Minibinder design against a DUF177 domain-containing protein

The site on this target, a DUF177 domain-containing protein from Lentisphaerota, mixes acidic and hydrophobic side chains across a helix and neighbouring strands. A binder has to cover the nonpolar surface while leaving the nearby carboxylates either solvated or paired with polar partners.

Target sequence: MIRIFVNQVDFNGVKVSGKEKVADMEFVGLDSLVKLPETVDYDLTATQVNGGVLVSGRLEMDLECQCARCLKKYEYNVKCEEVCHFYETGANSEIDLTPELREDILITFPQNFICSSDCKGLCPVCGENKNVKSCRCGDFKEENSCWNELDKLALSSKKKVKKKK

Starting binder sequence: GISMDEMLEILKKNDPEKGKLIEKLMKGASELQRKYVYKNFLKVKKQGDEKLMNMMMKRALRILQQ

Predicted starting complex, target first:
């Protein structure tokens, strides 16, 4: 839990920095192509403002991602810059930053899991990673039809339930 | 409540350049991104502080441009 004690915050700002266990951030619903690191780095400033506390700064963590086209593992740096949250401090003596920082991290995750913009993907016949070497299966399309079938099955089930109801 | 269109008009009044860019980028944004921006706008709007609004708009652009 990333927390701030209100009585330690002033108008000049107090540094709130460290590492937090990713397990304690309670991430849910993550894409299967993402593996979380053990910790997230936070470098924040808590400042007393009229009516509460302003928390600003940055978060950083390195994800291990798997490319959706060639299946190669690669690192993705999640860098949340210019984080900004206001907390009213009425009766509370401490502020739990975890829910808001969790959102900041999730919103910064990659939308597409592609190792590079020029990724050639896998050969649909032999499964070879075409970014590493060429194969001689040139008589087939490069489309990954197996993955498309799995996606269609999953999406069709969810859409049918929503639309029928 | 404040509608998405009302939010966008308030942002454009506060900073026309950033507000117009946010409006454009929101059309292509994910549901998660749109909810994030709207939720944070409501918190900052309630506070009424221009500095907080400007900080929120900077954050929104960083999210929407990634």
């Amino acid at each position: 839990m990333i927390r701030i004690f209100v009585n330690q915050v002033d108008f000049n700002g107090v540094k709130v920095s460290g590492k937090e266990k990713v397990a304690d951030m309670e991430f849910v619903g993550l894409d299967s192509l993402v593996k979380l690191p053990e910790t997230v780095d936070y470098d924040l400033t808590a400042t007393q403002v009229n009516g509460g506390v302003l928390v600003s700064g940055r978060l950083e963590m390195d994800l291990e991602c798997q490319c959706a086209r060639c299946l190669k593992k690669y690192e993705y740096n999640v860098k949340c810059e210019e984080v900004c949250h206001f907390y009213e401090t009425g009766a509370n003596s401490e502020i739990d930053l975890t829910p808001e920082l969790r959102e900041d991290i999730l919103i910064t995750f990659p939308q597409n899991f592609i190792c590079s913009s020029d990724c050639k993907g896998l050969c649909p016949v032999c499964g070879e990673n075409k970014n590493v070497k060429s194969c001689r299966c040139g008589d087939f399309k490069e489309e990954n039809s197996c993955w498309n079938e799995l996606d269609k099955l999953a999406l069709s089930s969810k859409k049918k339930v929503k639309k029928k109801k | 409540g404040i509608s998405m269109d009302e939010m966008l008009e308030i942002l454009k009044k506060n900073d026309p350049e950033k507000g117009k860019l946010i409006e454009k980028l929101m059309k292509g944004a994910s549901e998660l991104q749109r909810k994030y921006v709207y939720k944070n706008f409501l918190k900052v709007k309630k506070q009424g502080d221009e500095k907080l609004m400007n900080m929120m708009m900077k954050r929104a652009l960083r999210i929407l441009q990634q």

The 66-residue binder faces the site mainly with its third and fourth helices. All structures and outcomes here are computed, and none has been checked by experiment. Each design places mutations in the parent, the best binder up to that point, and is compared with it.

Design 1. Q33I+K43Y changes two residues on binder helix 3: Q33, which lies against target I107, and K43, which forms a salt bridge with target E100. The design ranks far worse than the parent. It cannot be placed reliably on the target, so its contacts are unknown. Losing the charge pair may contribute, but the effects of the two mutations cannot be separated.

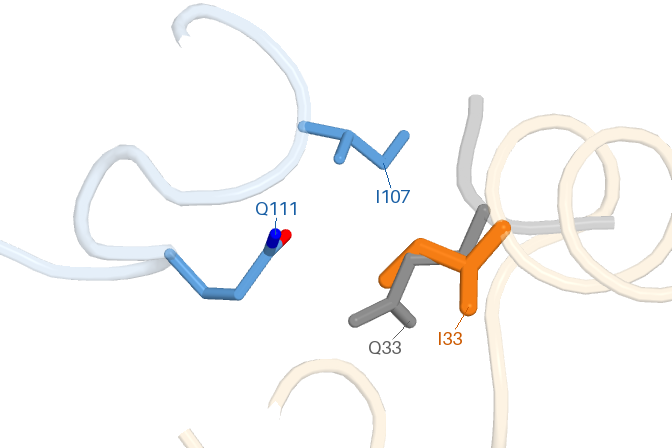
Q33I is shown near target I107 and Q111, with the old side chain in gray, the new one in orange and target residues in blue. Here and below, any dashes link polar atoms that lie close in one sampled model; a bond that most other predictions lack is treated as absent in the text.

Design 2. In Q47A+K58R, the helix 3 glutamine that touches target F86 becomes alanine, and the helix 4 lysine beside target E82 becomes arginine. The pair is predicted to improve binding, and this design becomes the parent. Binder A47 still meets F86, R58 only grazes E82 in this model, and binder R62 gains contact with E82. A small nonpolar group may suit the phenyl ring, though either mutation could account for the gain.

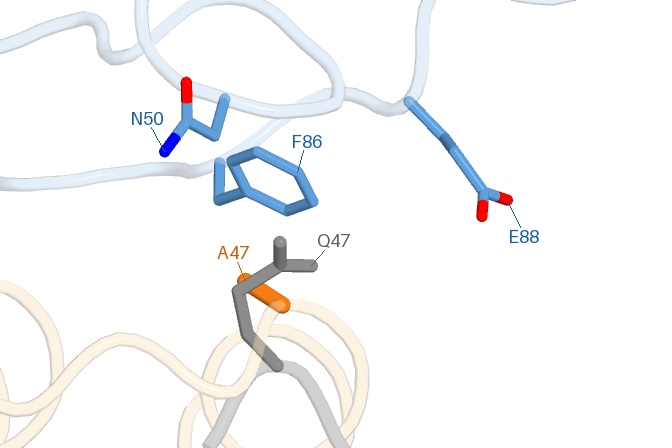
Q47A is shown with target N50, F86 and E88.

Design 3. I63V removes one carbon from a helix 4 side chain that rests on target I107. Predicted affinity is higher, so the mutation is carried forward. Valine keeps the same partner. It may fit a tight space more comfortably, but the contacts alone do not explain the improvement.

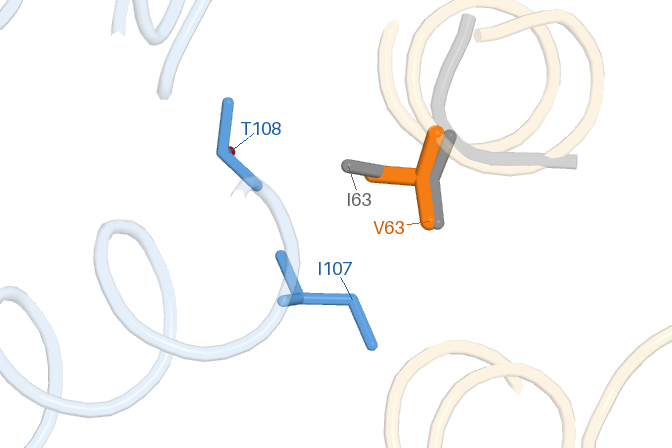
I63V is shown beside target I107 and T108.

Design 4. Q66F replaces the binder's C-terminal glutamine, which hydrogen-bonds to the backbone of target I107. This design is expected to be a weaker binder and is set aside. The phenyl ring lies against target Y76 and T108 but cannot make the hydrogen bond, and the new packing apparently does not repay that loss.

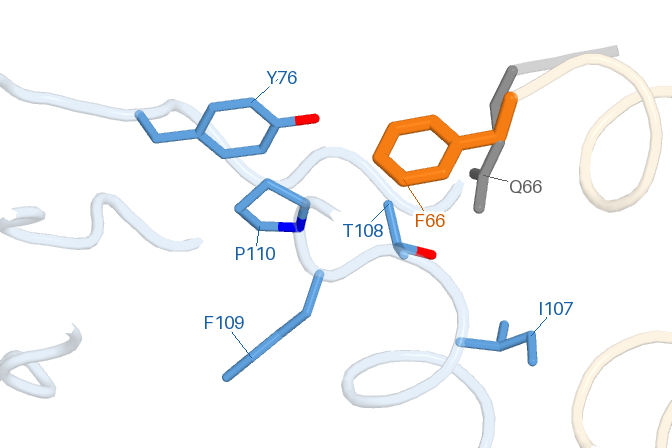
Q66F is shown among target Y76, I107, T108, F109 and P110.

Design 5. L32P+M55F alters a helix 3 leucine that touches target I107 and a helix 4 methionine that covers target L54 and C84. It ranks worse, and the parent stays. Binder F55 retains both partners, whereas P32 hardly reaches I107. Reduced hydrophobic contact or proline's backbone constraints could be responsible, as could the rigid ring at position 55.

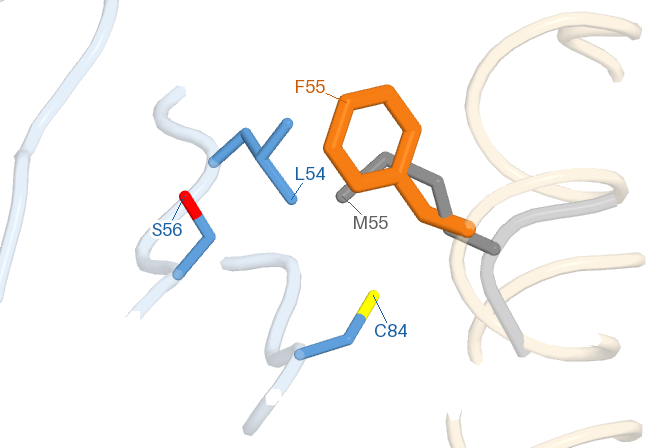
M55F is shown with target L54, S56 and C84.

Design 6. R59K changes a helix 4 arginine that hydrogen-bonds to the backbone of target E81, lies along target E82 and V83, and forms a salt bridge with target D104. Predicted affinity is much lower. Lysine keeps the salt bridge, but its hydrogen bonds go to target H85 and the C84 backbone. Charge alone seems insufficient, perhaps because the broad guanidinium group links the target's strand and helix in a geometry that an amine cannot copy.

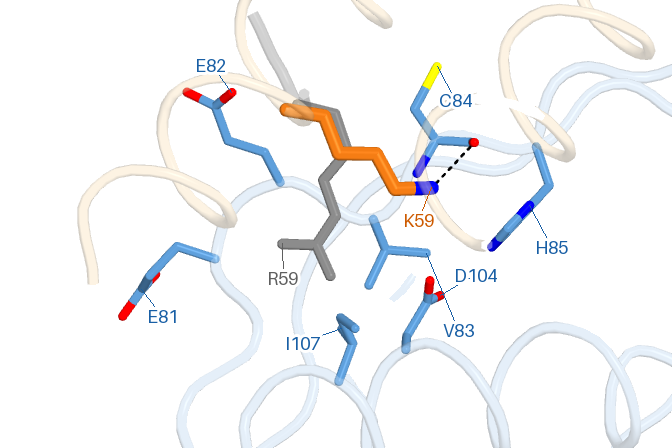
R59K is shown with target E81 through H85, D104 and I107.

Design 7. K39V+L52Y replaces the helix 3 lysine paired with target E103 and the helix 4 leucine that contacts target L54 and F86. Together the mutations are predicted to impair binding severely. Binder V39 has no persistent partner, while Y52 touches target V49 and L54 and leaves F86. The missing salt bridge and the bulkier ring are both plausible causes.

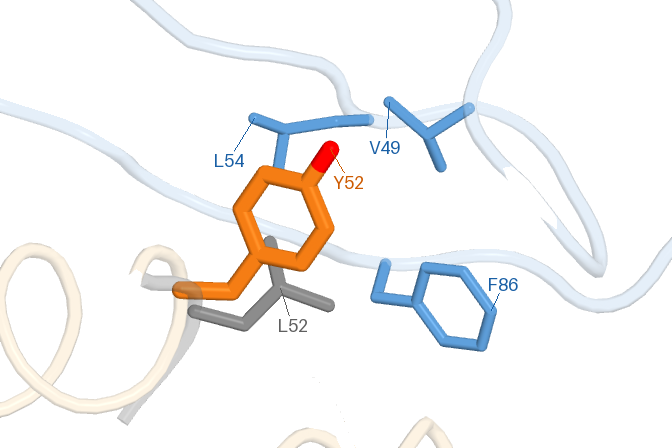
L52Y is shown near target V49, L54 and F86.

Design 8. L32T+Q66Y involves two binder residues that meet target I107, the leucine through packing and the glutamine through a hydrogen bond to its backbone. The result ranks far worse than the parent. Binder T32 still touches I107, and Y66 lies against target I107 and T108 without the hydrogen bond. That loss echoes design 4, and the smaller, more polar threonine may add to the cost.

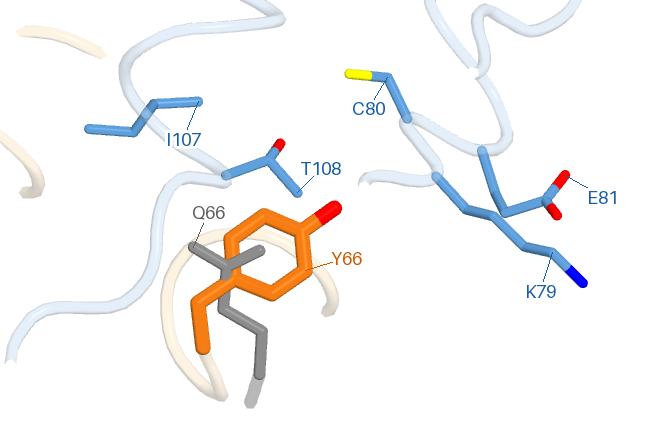
Q66Y is shown with target K79, C80, E81, I107 and T108.

Design 9. R59Y puts a neutral aromatic residue in place of the arginine that links the target's E81 backbone to D104. A much weaker binder is expected. Tyrosine covers target E82, V83 and C84 and hydrogen-bonds to D104, while binder Q66 picks up contact with target T108. These contacts probably cannot make up for the lost salt bridge and backbone hydrogen bond on such an acidic surface.

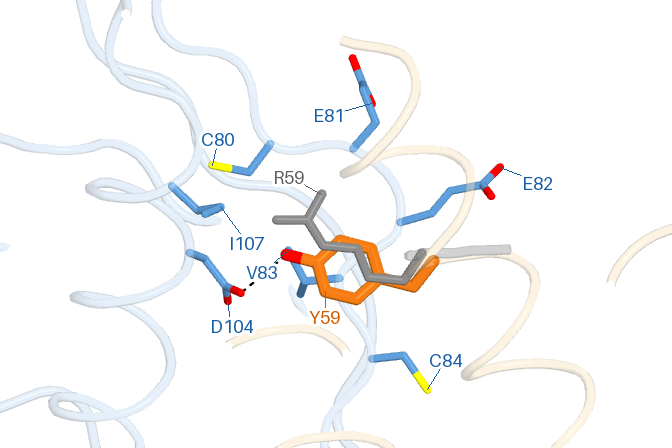
R59Y is shown alongside target C80 through C84, D104 and I107.

Design 10. L32I+Y36M changes successive turns of helix 3. Binder L32 touches target I107, and binder Y36 lies across target E103, D104 and I107 with a hydrogen bond to D104. The design ranks far worse, and no dependable model of the complex emerges. Methionine has neither the ring nor the hydroxyl of tyrosine, which makes it a reasonable suspect, although the isoleucine may also matter.

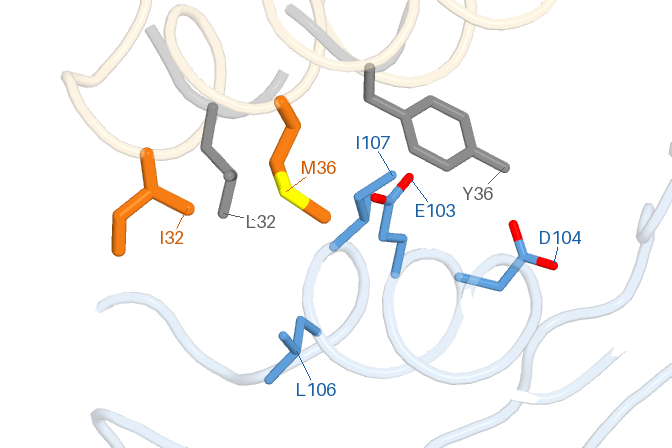
L32I+Y36M is shown with target E103, D104, L106 and I107.

Design 11. S30H+Q66D mutates a loop serine that just brushes target Q111, along with the terminal glutamine hydrogen-bonded to the backbone of target I107. Predicted affinity is lower. Binder H30 makes fuller contact with Q111, but D66 loses the hydrogen bond and only skims target T108. Aspartate is shorter, lacks a side-chain donor and brings negative charge to an acidic site, which may outweigh any benefit from histidine.

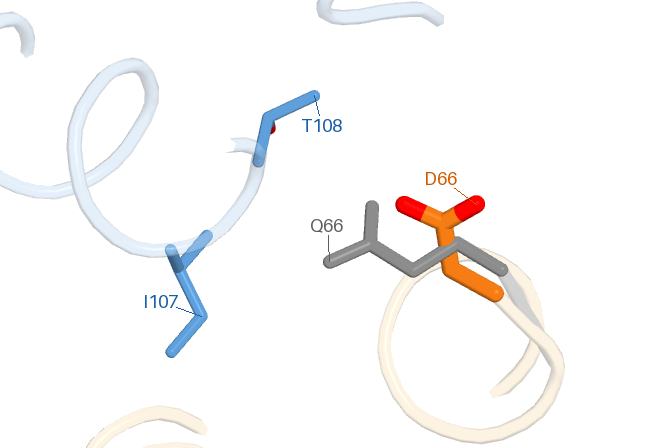
Q66D is shown next to target I107 and T108.

Design 12. M55E substitutes glutamate for the methionine lying over target L54 and C84. The mutation is predicted to impair binding greatly, and the binder's placement becomes uncertain. A likely explanation is the cost of stripping water from a carboxylate on a nonpolar patch, possibly compounded by repulsion from the target's acidic residues.

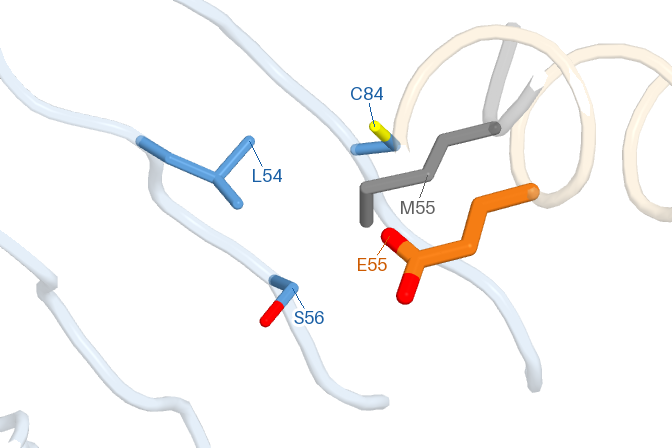
M55E is shown near target L54, S56 and C84.

Design 13. Y36N+R59K replaces both binder partners of target D104, the tyrosine that hydrogen-bonds to it and the arginine that pairs with its charge. This design is expected to be a far weaker binder. Its predicted arrangement is too uncertain for contacts to be read. Since R59K is already costly alone, the result says little about asparagine itself.

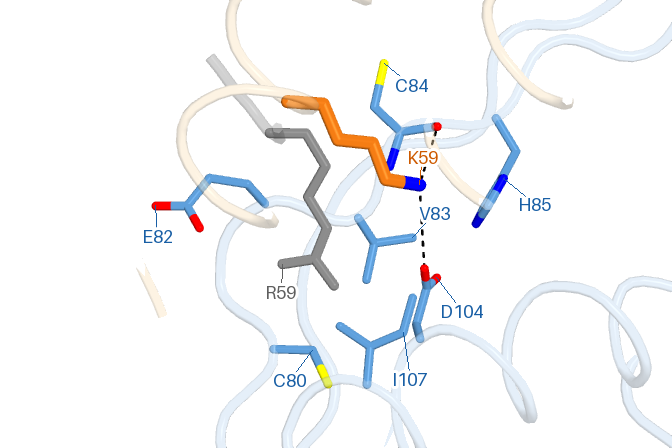
R59K is shown with target C80, E82 through H85, D104 and I107.

Design 14. Y36K+M55Y exchanges the tyrosine spanning target E103, D104 and I107 for lysine, and the methionine on target L54 and C84 for tyrosine. It ranks much worse and yields no trustworthy bound structure. Lysine complements the nearby acids in charge but may be a poor substitute for a flat ring against I107. Crowding at binder position 55 is another possibility.

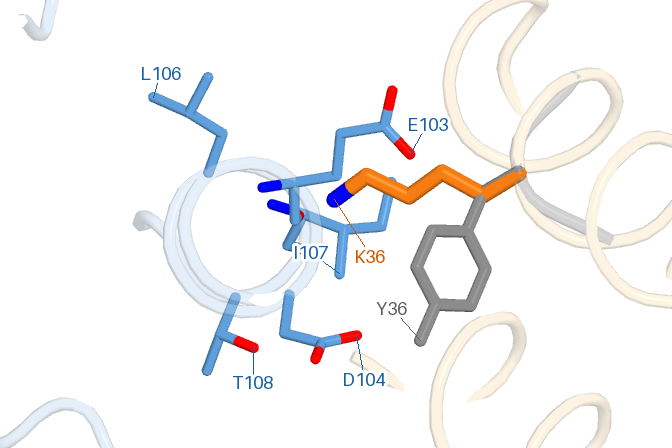
Y36K is shown with the variant laid onto the parent's pose, near target E103, D104, L106, I107 and T108.

Design 15. R58Y changes the arginine introduced in design 2, which in the current parent lies against target E82 and forms a salt bridge with it. Predicted affinity is far lower. Tyrosine stays in contact with E82 but offers no opposite charge, suggesting that this position contributes more through electrostatics than through surface coverage.

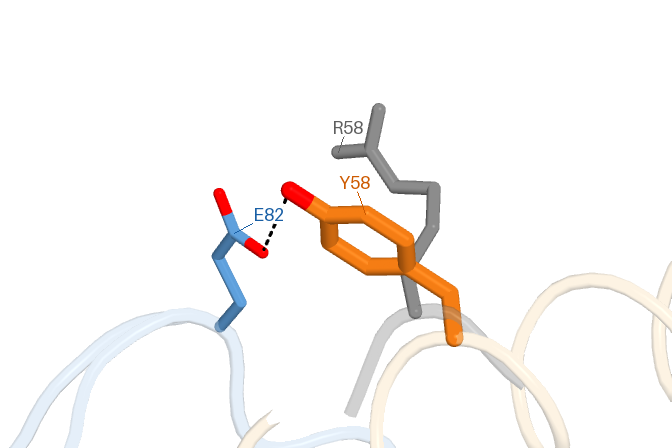
R58Y is shown beside target E82.

Design 16. L52V shortens the helix 4 leucine that touches target L54 and F86. The design ranks better and becomes the parent. Valine keeps L54 and gives up F86, so added contact does not explain the gain. A compact side chain may let the helix settle more easily against the strands, an idea compatible with the tyrosine variant in design 7.

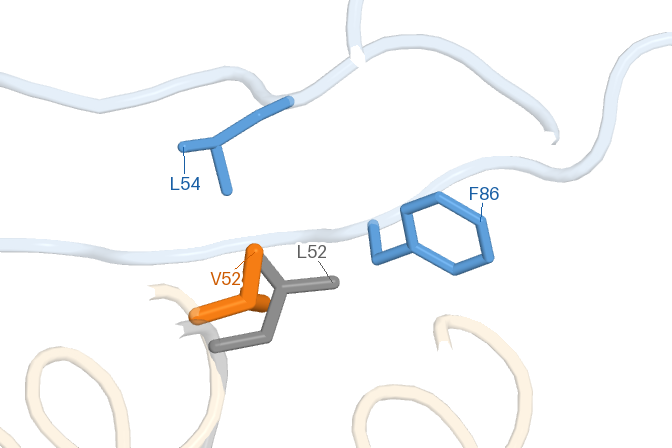
L52V is shown with target L54 and F86.

Design 17. L32M swaps the leucine on target I107 for an unbranched side chain of similar size. Predicted affinity is essentially unchanged, and the parent keeps its leucine. Methionine makes the same contact, so these two hydrophobic residues appear to serve about equally well here.

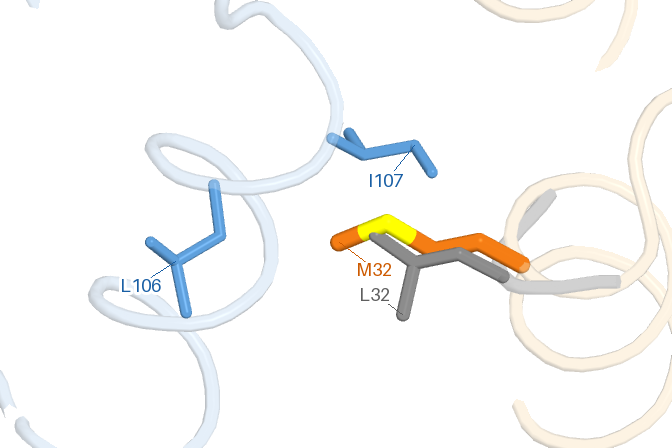
L32M is shown near target L106 and I107.

Design 18. Y36V places a small branched residue where tyrosine covers target E103, D104 and I107 and hydrogen-bonds to D104. The mutation is predicted to impair binding sharply. Valine reaches only I107. Elsewhere, binder K39 loses its packing against target E103, and binder Q66 loses its hydrogen bond to the target backbone. The tyrosine therefore seems to support neighbouring contacts as well as making its own.

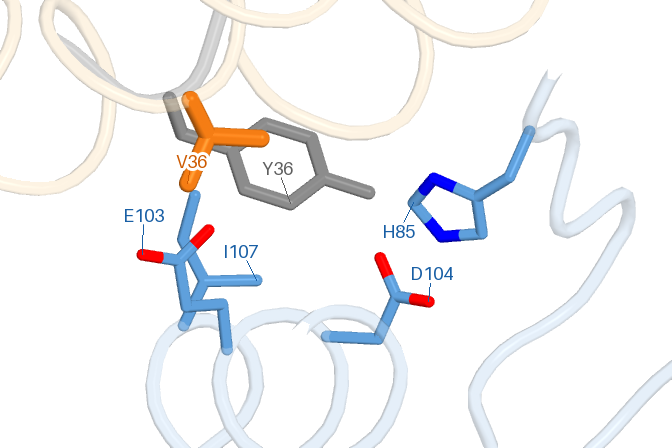
Y36V is shown with target H85, E103, D104 and I107.

Design 19. R59K is made again, now in the parent carrying V52, where the arginine still engages target E81, E82, V83 and D104. The design ranks far worse and is not kept. Lysine retains the D104 salt bridge and touches target E82 and C84, but its backbone hydrogen bond goes to C84 in place of E81. The same shift appears in design 6, supporting the inference that arginine's reach and shape matter along with its charge.

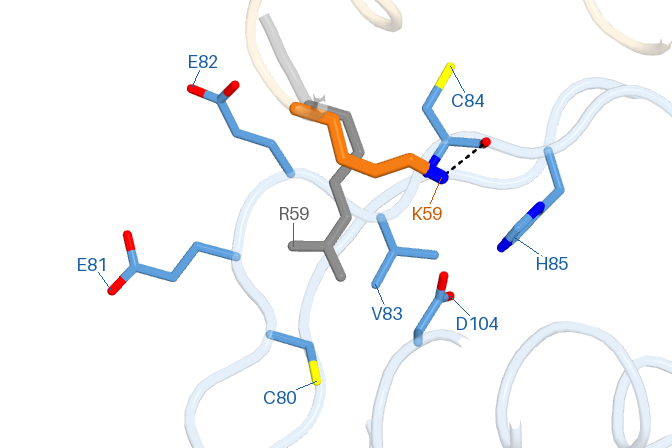
R59K is shown alongside target C80 through H85 and D104.

The best binder overall is design 16, which carries Q47A+L52V+K58R+I63V. It ranks far better than the starting design, and its interface is predicted with confidence.

Final binder sequence: GISMDEMLEILKKNDPEKGKLIEKLMKGASELQRKYVYKNFLKVKKAGDEKVMNMMMRRALRVLQQ

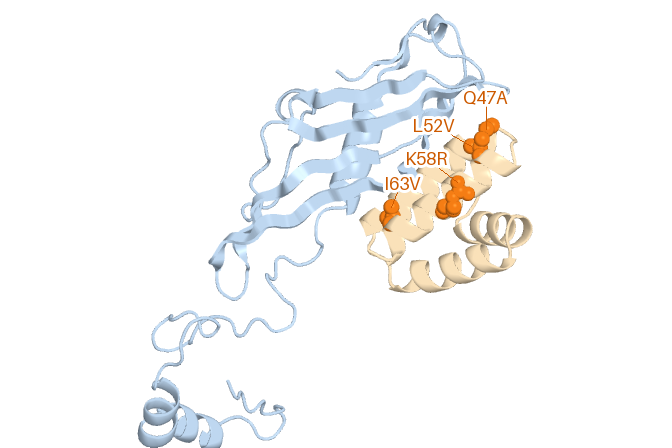
The whole final complex is shown with the target in pale blue, the binder in pale orange and the side chains that differ from the start as orange spheres.

For this target, the predictions favor a binder built around Y36 and R59, which converge on target D104 from separate helices. Position 36 is best served by tyrosine, with a ring to cover target E103 and I107 and a hydroxyl for hydrogen bonding. Position 59 calls for arginine, which also reaches the backbone of target E81. Around them, the favored design sets positive charges against the target's acids: binder R58 and R62 with E82, binder K39 with E103, and binder K43 with E100. Of these four binder positions, only 58 is tested by a single mutation.

At the nonpolar contacts, the predictions favor modest side chains: valine at binder position 52 against target L54, and valine at 63 against target I107. Binder A47 on target F86 fits this pattern, though its contribution is not isolated. The preferred binder also keeps methionine at 55, leucine or methionine at 32, and a glutamine at 66 that can hydrogen-bond to the target backbone. The changes to avoid, by these predictions, are shrinking Y36, replacing R59 even with lysine, putting an acid at 55, and trading the polar interactions at 58 or 66 for aromatic packing.